# Shaping a nanobody against an ArpU family regulator

The target is an ArpU family transcriptional regulator, or possibly one domain of it: MVLDEIETARRAYYFLKSYKSLHTLAERKNERGAFKDKAVELVTEIEAYRDNLDEVKREIFANLFTKKPKETKKLCDLYKVLCVDKIEYRHLKTEILLDFAKSYRKGALLVYKT

Its site is mostly helical, mixing aromatic and aliphatic side chains with lysines and arginines.

Starting nanobody: EVQLVESGGGVVQPGGSLRLSCAASGFTGDFLIMYWYRQAAGIERELIASIMPFGFEVYVDSVKGRFTISRDNSENTMYLQMNSLRAEDTGLYYCTATAIKEDDDDYTNVEYWGQGTLVTVSS

The two are predicted to dock like this:
Amino acid sequence: MVLDEIETARRAYYFLKSYKSLHTLAERKNERGAFKDKAVELVTEIEAYRDNLDEVKREIFANLFTKKPKETKKLCDLYKVLCVDKIEYRHLKTEILLDFAKSYRKGALLVYKT
Amino acid sequence: EVQLVESGGGVVQPGGSLRLSCAASGFTGDFLIMYWYRQAAGIERELIASIMPFGFEVYVDSVKGRFTISRDNSENTMYLQMNSLRAEDTGLYYCTATAIKEDDDDYTNVEYWGQGTLVTVSS
Repeated sequence: MVLDEIETARRAYYFLKSYKSLHTLAERKNERGAFKDKAVELVTEIEAYRDNLDEVKREIFANLFTKKPKETKKLCDLYKVLCVDKIEYRHLKTEILLDFAKSYRKGALLVYKT
Repeated sequence: EVQLVESGGGVVQPGGSLRLSCAASGFTGDFLIMYWYRQAAGIERELIASIMPFGFEVYVDSVKGRFTISRDNSENTMYLQMNSLRAEDTGLYYCTATAIKEDDDDYTNVEYWGQGTLVTVSS
């Protein structure tokens, strides 16, 4: 079986974009337990992955998925802070997404070519 | 333009069943999280069911075992099967979904809401 890297990265990206909505549910003080508990579980897993990345990849990951809107850097500013160009950034972003998909929940996000 | 349209509401006797549908139009991507909310008269809207990432179905205790949320990805349609209905289930039912806004800016999520469908449970 051959990994479909494009679809795998896309699936990981879409899942990780759910972080902000899950984080909102996880932080509701008067929310009933079932929705909050599941949201906390998923948020905790995403944050644990982020926190184990090296500094450059961690900043890219955080800027894409976990930072609040007012903390998010525009890409031109991010490139300067990280000393990377557009090509390096895209390469690193793809590496992060594929690595996340391979490690998260025993490869639950992996997509194979048919 | 993305629209969520609920249908299937109506008047039913206690113990009866209804199946609500939430059809999406104008959308070609994937929804991230999908929800059903309910609003009874004079009460704030409450989240009652959700399909979370990986297909986890989560329910508020008052509907667990009676309501079933499901999704048909081929038709971009979400369903809420409501069994053993009670008078307390009367209200306006909304579907909602979150999605990624289509642009080069990877930082924006958007939340879509339907107009609601009315469920009345009365003898």

Numbering is sequential along each chain, not by an antibody scheme. Substituted residues are the binder's, and their contact partners are the target's. The structures are modeled, so every effect on binding is a prediction. Each trial alters the working design, the best so far, and only improvements carry forward.

## Trial 1: isoleucine in place of Phe31, tyrosine in place of Phe54, methionine in place of Gly55

In CDR2, Phe54 touches target Phe15, Tyr104, Arg105, Ala108 and Leu109, while Phe31 and Gly55 lack steady partners. Does more bulk in CDR2 help?

Result: The model rates binding less likely. The pose shifts, with Tyr54 against Arg11 and Leu109 and Met55 taking most of Phe54's partners.

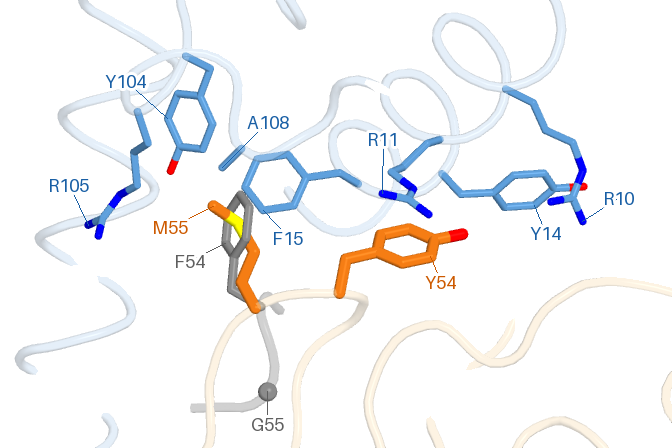
Tyr54 and Met55 near target Arg11 and Phe15, with old side chains gray, new ones orange and target residues blue. Throughout, dashed lines are the polar contacts of just the one model drawn; the text goes by what most predictions agree on, which may be fewer bonds.

## Trial 2: tryptophan in place of Asp30, methionine in place of Phe54, asparagine in place of Tyr107

Asp30 forms a salt bridge with target Arg10, Phe54 covers the Phe15 patch, and Tyr107 meets Lys20 and Thr72. Are they replaceable?

Result: Predicted binding is about unchanged. Trp30 finds no steady partner, but Met54 retains most of the patch and Asn107 hydrogen-bonds to Lys17 and the Lys67 backbone, perhaps compensating.

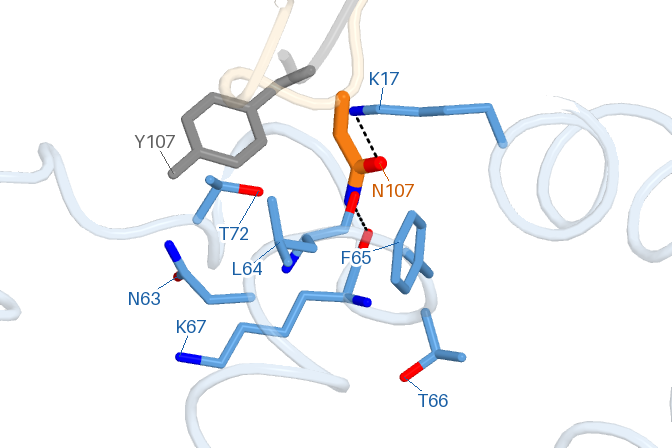
Asparagine in place of Tyr107, near target Lys17, Phe65 and Lys67.

## Trial 3: tyrosine in place of Val58, tryptophan in place of Tyr59

Val58 nestles against target Ala34, Phe35 and Lys38, and Tyr59 grazes the first two. Do larger rings fit?

Result: Binding is far less likely, by the model, which finds no reliable pose. Crowding is one possible cause.

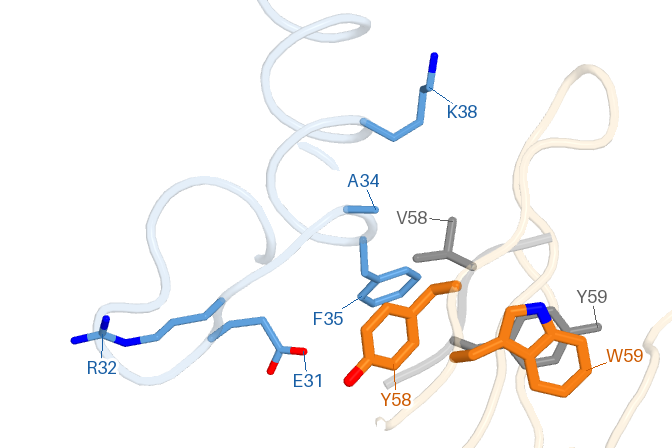
The Tyr58 and Trp59 substitutions, with target Ala34, Phe35 and Lys38.

## Trial 4: phenylalanine in place of Val58, asparagine in place of Asp106

Val58 adjoins target Phe35. In CDR3, Asp106 hydrogen-bonds to Tyr13 and Lys17 and pairs with Lys93. What follows from adding a ring and removing a charge?

Result: This variant is predicted less likely to bind. Phe58 reaches Leu22 and Leu42, but Asn106 loses the polar network, which may outweigh the extra packing.

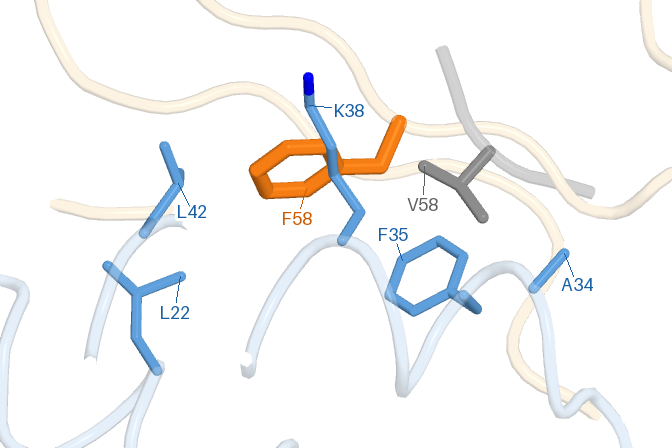
Phenylalanine in place of Val58, near target Leu22, Phe35 and Leu42.

## Trial 5: methionine in place of Leu32, threonine in place of Ile33

In CDR1, Leu32 lies along target Tyr14, Lys17 and Ser18, and Ile33 against Ser18 and Leu22. Do flexibility and polarity suit them?

Result: The model makes binding far less likely and cannot place the binder confidently. Threonine may cover nonpolar Leu22 poorly.

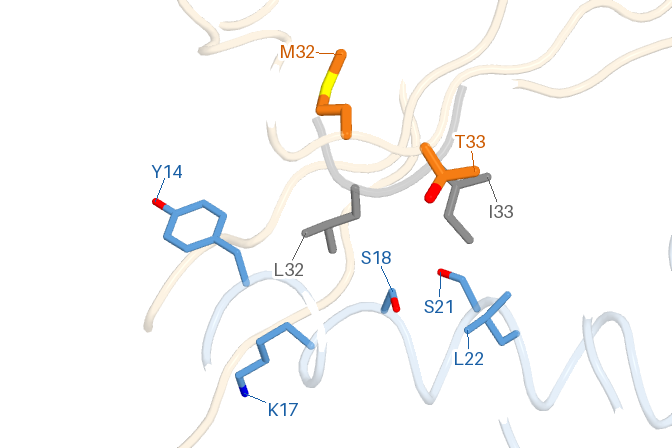
Met32 and Thr33 laid onto the earlier pose, near target Tyr14, Ser18 and Leu22.

## Trial 6: phenylalanine in place of Met52, methionine in place of Ile100

Met52 touches target Phe35 and Lys38, and Ile100 touches Tyr13, Tyr14 and Lys17. Do other nonpolar shapes serve?

Result: The predicted chance of binding falls. Met100 keeps the same partners. Phe52 reaches Leu22 and Leu25 while binder Pro53 loses Leu22 and Leu42, suggesting that the ring displaces its neighbor.

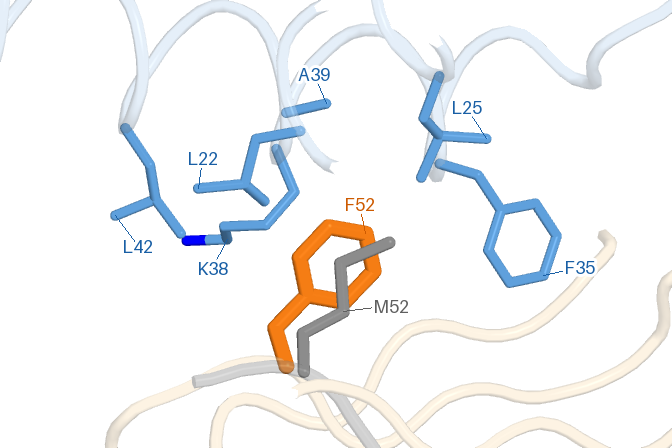
Phenylalanine in place of Met52, near target Leu22, Leu25 and Lys38.

## Trial 7: isoleucine in place of Pro53, histidine in place of Asp106

Pro53 rests on target Phe15, Leu22 and Leu42, while Asp106 bonds to Tyr13, Lys17 and Lys93. Can both change?

Result: By the model, binding is less likely. In a shifted pose, Ile53 meets Tyr14 and His106 only brushes Pro69. Either substitution could be responsible.

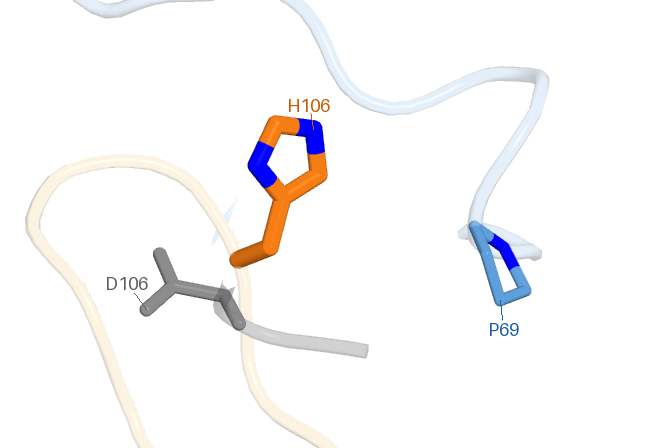
Histidine in place of Asp106 near target Pro69, with the old binder laid onto the new pose.

## Trial 8: histidine in place of Ile33, aspartate in place of Phe56

Ile33 touches target Leu22, and Phe56 lies against Lys38 and Arg105. Does an acid suit those positive neighbors?

Result: Modeled binding becomes far less likely, with no dependable pose. Both positions may need nonpolar packing, which the carbon stems of lysine and arginine also offer.

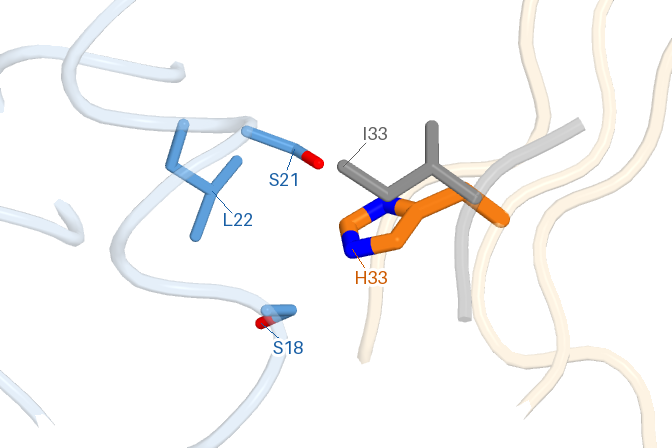
Histidine in place of Ile33, with target Ser18, Ser21 and Leu22.

## Trial 9: asparagine in place of Pro53, aspartate in place of Phe56, tyrosine in place of Val58

The old residues span target Phe15, Leu22, Phe35 and Lys38. Can CDR2 be more polar?

Result: The model finds this version far less likely to bind and settles on no pose. Lost hydrophobic packing is a plausible reason.

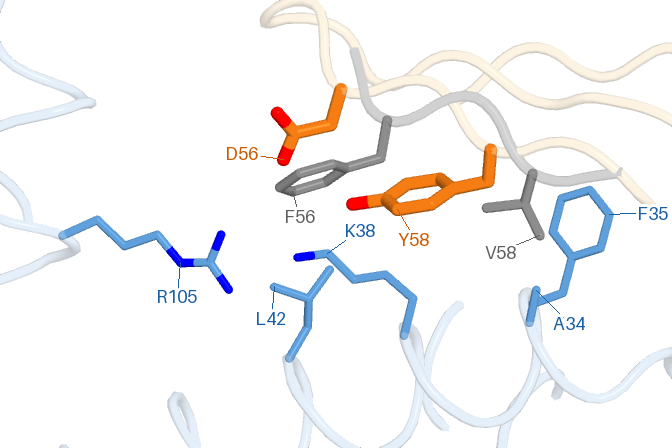
The Tyr58 and Asp56 substitutions, with target Phe35, Lys38 and Arg105.

## Trial 10: lysine in place of Asp30, tyrosine in place of Phe54, methionine in place of Gly55

Asp30 meets target Arg10 and Tyr14, Phe54 covers the Phe15 patch, and Gly55 has no steady partner. How does trial 1's CDR2 pair fare alongside a charge reversal?

Result: Binding is more likely, by the model, and all three substitutions carry forward. Lys30 keeps only Tyr14. Tyr54 contacts Arg11, Tyr14, Phe15 and Leu109, and Met55 covers Phe15, Ala108 and Leu109, plausibly burying more nonpolar surface. The contrast with trial 1 traces to positions 30 and 31.

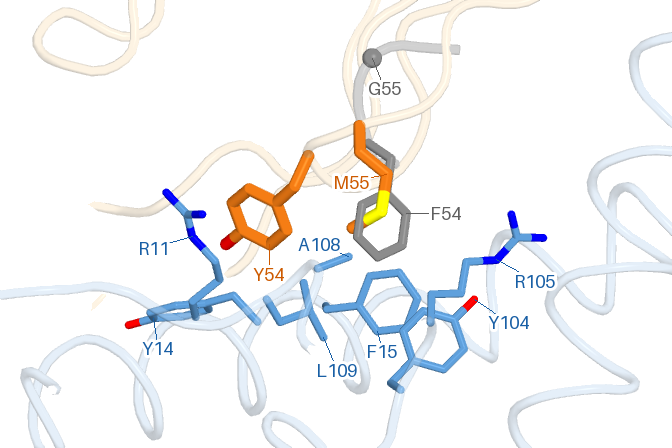
The Tyr54 and Met55 substitutions, near target Arg11, Phe15 and Leu109.

## Trial 11: proline in place of Lys30, leucine in place of Met52, proline in place of Phe56

Lys30 touches target Tyr14, Met52 now touches Leu22 and Lys38, and Phe56 spans Lys38, Leu42 and Arg105. Do stiffer loops help?

Result: The predicted likelihood of binding drops sharply. Pro30 retains Tyr14 and Leu52 retains Lys38, but Pro56 holds nothing steadily. Binder Met55 leaves Ala108 and Leu109, perhaps drawn toward the vacancy.

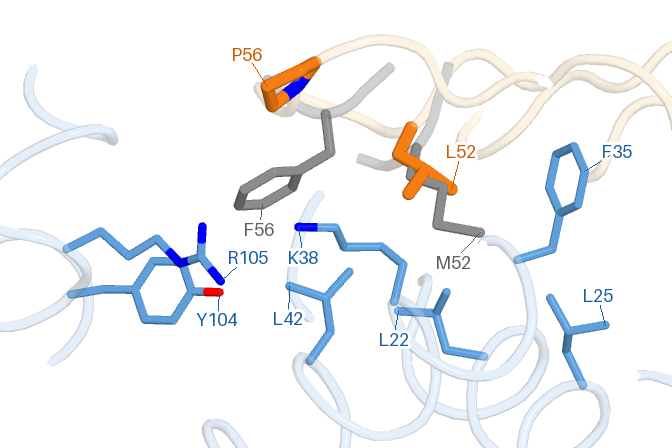
The Leu52 and Pro56 substitutions, with target Lys38, Leu42 and Arg105.

## Trial 12: valine in place of both Leu32 and Asp105

Leu32 contacts target Tyr14 and Lys17, and Asp105 makes a backbone hydrogen bond to Lys17. Is valine enough?

Result: The model judges binding less likely. Val32 touches only Ser18 and Val105 has no steady partner, so a looser hold on Lys17 may be the cost.

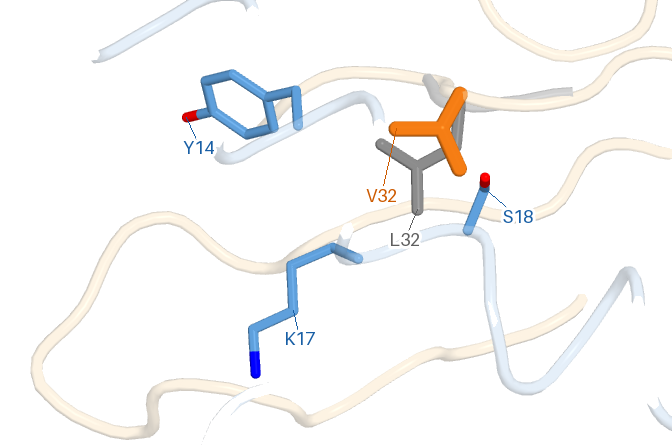
Valine in place of Leu32, near target Tyr14, Lys17 and Ser18.

## Trial 13: proline in place of Phe56, glutamate in place of Thr108

Phe56 spans target Lys38, Leu42 and Arg105, while Thr108 skims Lys20. What comes of removing a ring and adding a charge?

Result: Binding is about as likely as before, by the model. Pro56 loses those contacts, but Glu108 forms a salt bridge with Lys20 that may offset the loss.

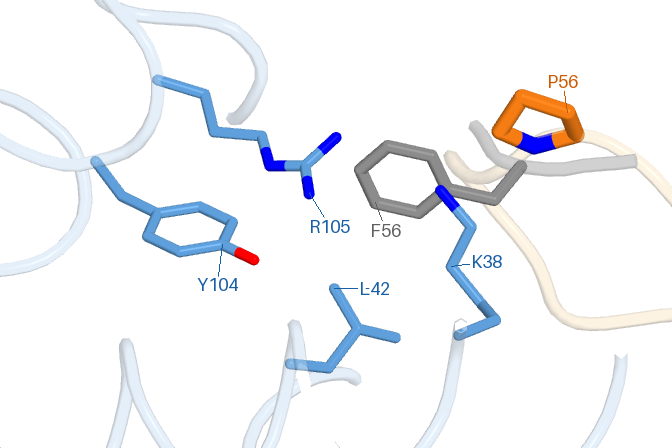
Proline in place of Phe56, with target Lys38, Leu42 and Arg105.

## Trial 14: leucine in place of Met52, threonine in place of Tyr107

Met52 touches target Leu22 and Lys38, and Tyr107 now lacks a steady partner. Do compact side chains suit these spots?

Result: The predicted chance of binding rises, and both substitutions join the working design. Leu52 sits against Leu22, and Thr107 grazes Lys17. Leucine may fit more neatly, though the contacts do not clearly explain the gain.

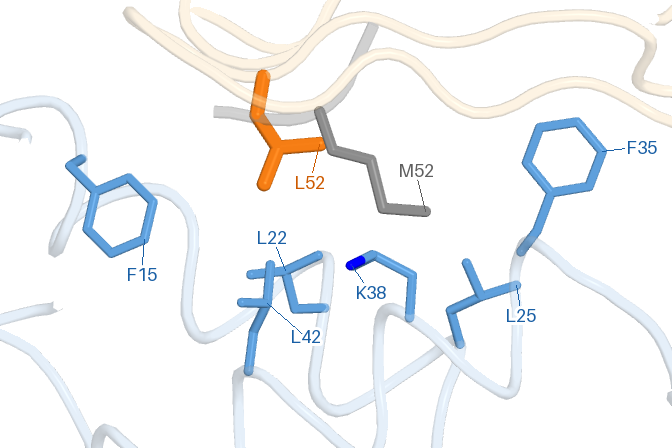
Leucine in place of Met52, near target Leu22 and Lys38.

## Trial 15: tryptophan in place of Tyr54, glutamine in place of Phe56, tyrosine in place of Asn109

Tyr54 touches target Arg11 and Leu109, Phe56 covers Phe15, Lys38, Leu42 and Arg105, and Asn109 hydrogen-bonds to the Lys17 backbone. Can the rings be redistributed?

Result: This design is far less likely to bind, by the model. Trp54 and Tyr109 preserve the old contacts, but Gln56 scarcely reaches Lys38, making it the likeliest cause.

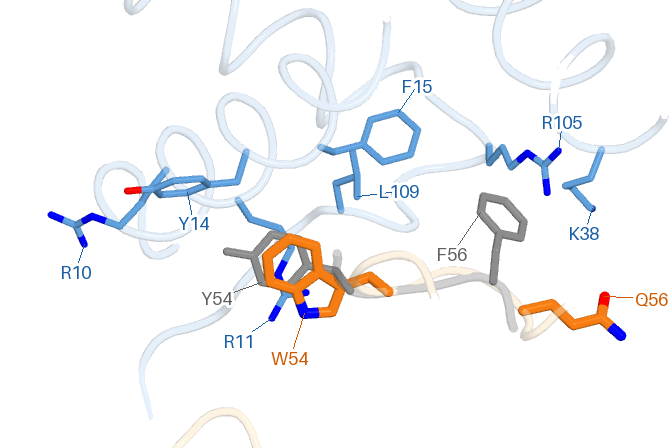
The Trp54 and Gln56 substitutions, near target Arg11, Lys38 and Leu109.

## Trial 16: arginine in place of Ile33, phenylalanine in place of Tyr54, tyrosine in place of Asp106

Ile33 meets target Ser18 and Leu22, Tyr54 meets Arg11 and Leu109, and Asp106 now just brushes Lys73 through Leu75. Is a more positive binder tolerated?

Result: The model puts binding as far less likely and gives no trustworthy pose. Arginine beside nonpolar Leu22 is suspect, as with earlier polar replacements of Ile33, though none is tested alone.

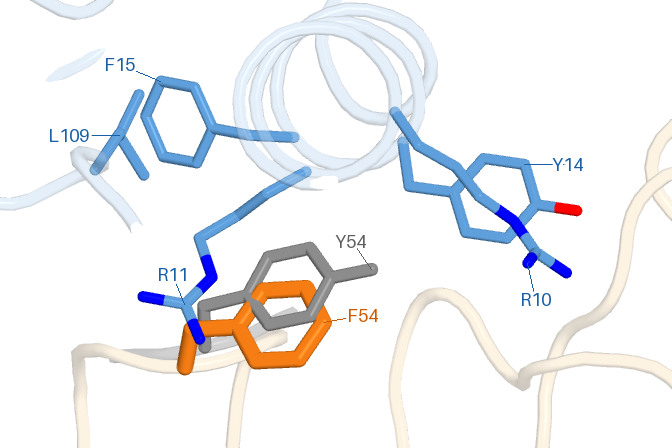
Phenylalanine in place of Tyr54, with target Arg11 and Leu109.

## Trial 17: valine in place of Tyr35, phenylalanine in place of Leu52

Tyr35 lightly touches target Ser21, and Leu52 rests on Leu22. What if one shrinks and the other grows?

Result: Binding becomes much less likely in the model. Val35 lacks steady contact. Phe52 keeps Leu22 while binder Ile33 loses it, again suggesting that this ring crowds its neighbors.

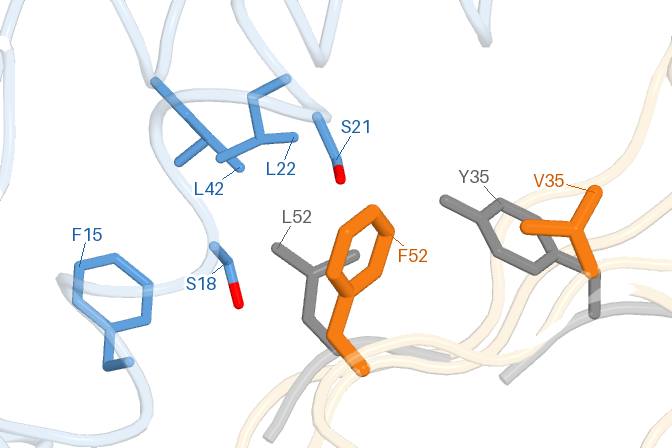
The Phe52 and Val35 substitutions, with target Ser21 and Leu22.

## Trial 18: aspartate in place of Lys30, proline in place of Phe56, tyrosine in place of Asp106

Lys30 touches target Tyr14, Phe56 covers the Lys38 and Leu42 patch, and Asp106 skirts Lys73. How does this combination fare?

Result: The modeled chance of binding falls steeply. None of the new residues holds a steady contact, and binder Met55 loses Leu109. Removing Phe56 probably contributes.

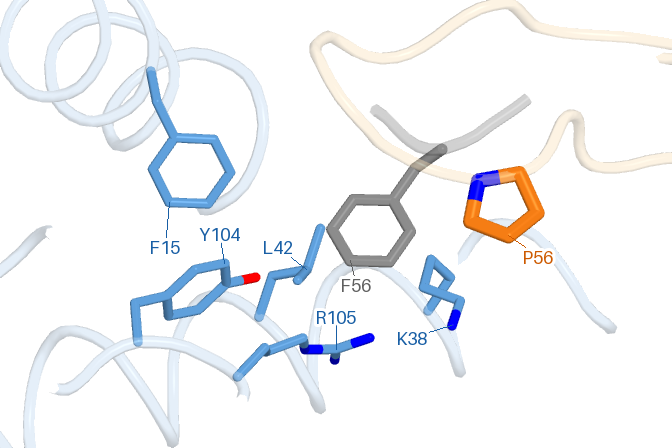
Proline in place of Phe56, with target Phe15, Lys38 and Leu42.

## Trial 19: proline in place of Lys30, isoleucine in place of Pro53

Both old residues touch target Tyr14, and Pro53 also meets Phe15. What if CDR1 gains a proline and CDR2 loses one?

Result: The model finds binding more likely, and both substitutions stay. Each contacts Tyr14, while binder Leu52 moves from Leu22 to Phe15 and Thr107 gains a backbone hydrogen bond to Lys20. The loops may settle differently. Both substitutions appear in earlier setbacks, so context seems to matter.

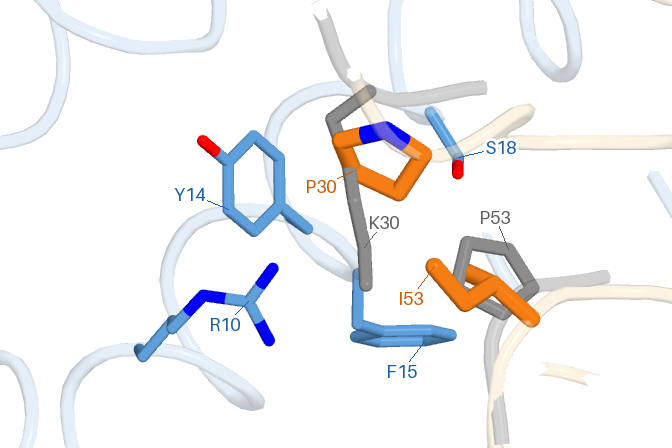
The Ile53 and Pro30 substitutions, near target Tyr14 and Phe15.

## What this target wants from a binder

The best design comes from trial 19 and is predicted far more likely to bind than the start, with a confidently modeled interface. It carries Pro30, Leu52, Ile53, Tyr54, Met55 and Thr107: EVQLVESGGGVVQPGGSLRLSCAASGFTGPFLIMYWYRQAAGIERELIASILIYMFEVYVDSVKGRFTISRDNSENTMYLQMNSLRAEDTGLYYCTATAIKEDDDDTTNVEYWGQGTLVTVSS

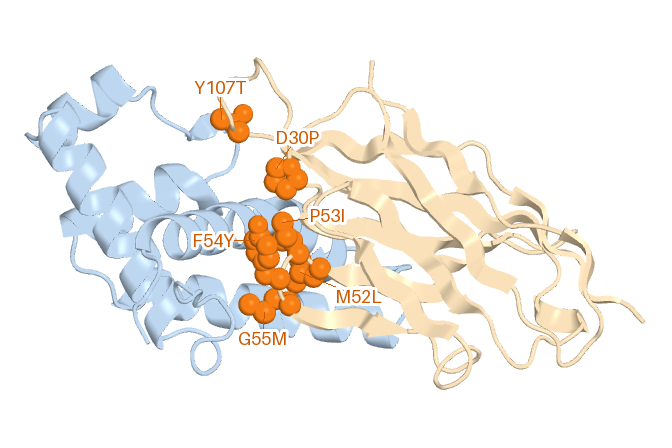
The final complex, with the target pale blue, the binder pale orange and changed side chains as orange spheres.

The predictions favor a largely hydrophobic CDR2: Leu52 and Met55 on target Phe15, Ile53 on Tyr14, Tyr54 against Arg11 and Leu109, Phe56 across Lys38 and Leu42, and compact Val58 beside Phe35. In CDR1, they favor aliphatic Leu32 and Ile33 against target Tyr14 and Leu22. CDR3 adds nonpolar Ile100 on Tyr14, while polar Asp106, Thr107 and Asn109 supply hydrogen bonds to target Tyr13, Lys17, Lys20 and Ser21.

The model disfavors designs with polar residues at binder position 33, rings at 52 or 58 and, usually, loss of Phe56. Because every trial combines substitutions, these preferences remain inferences.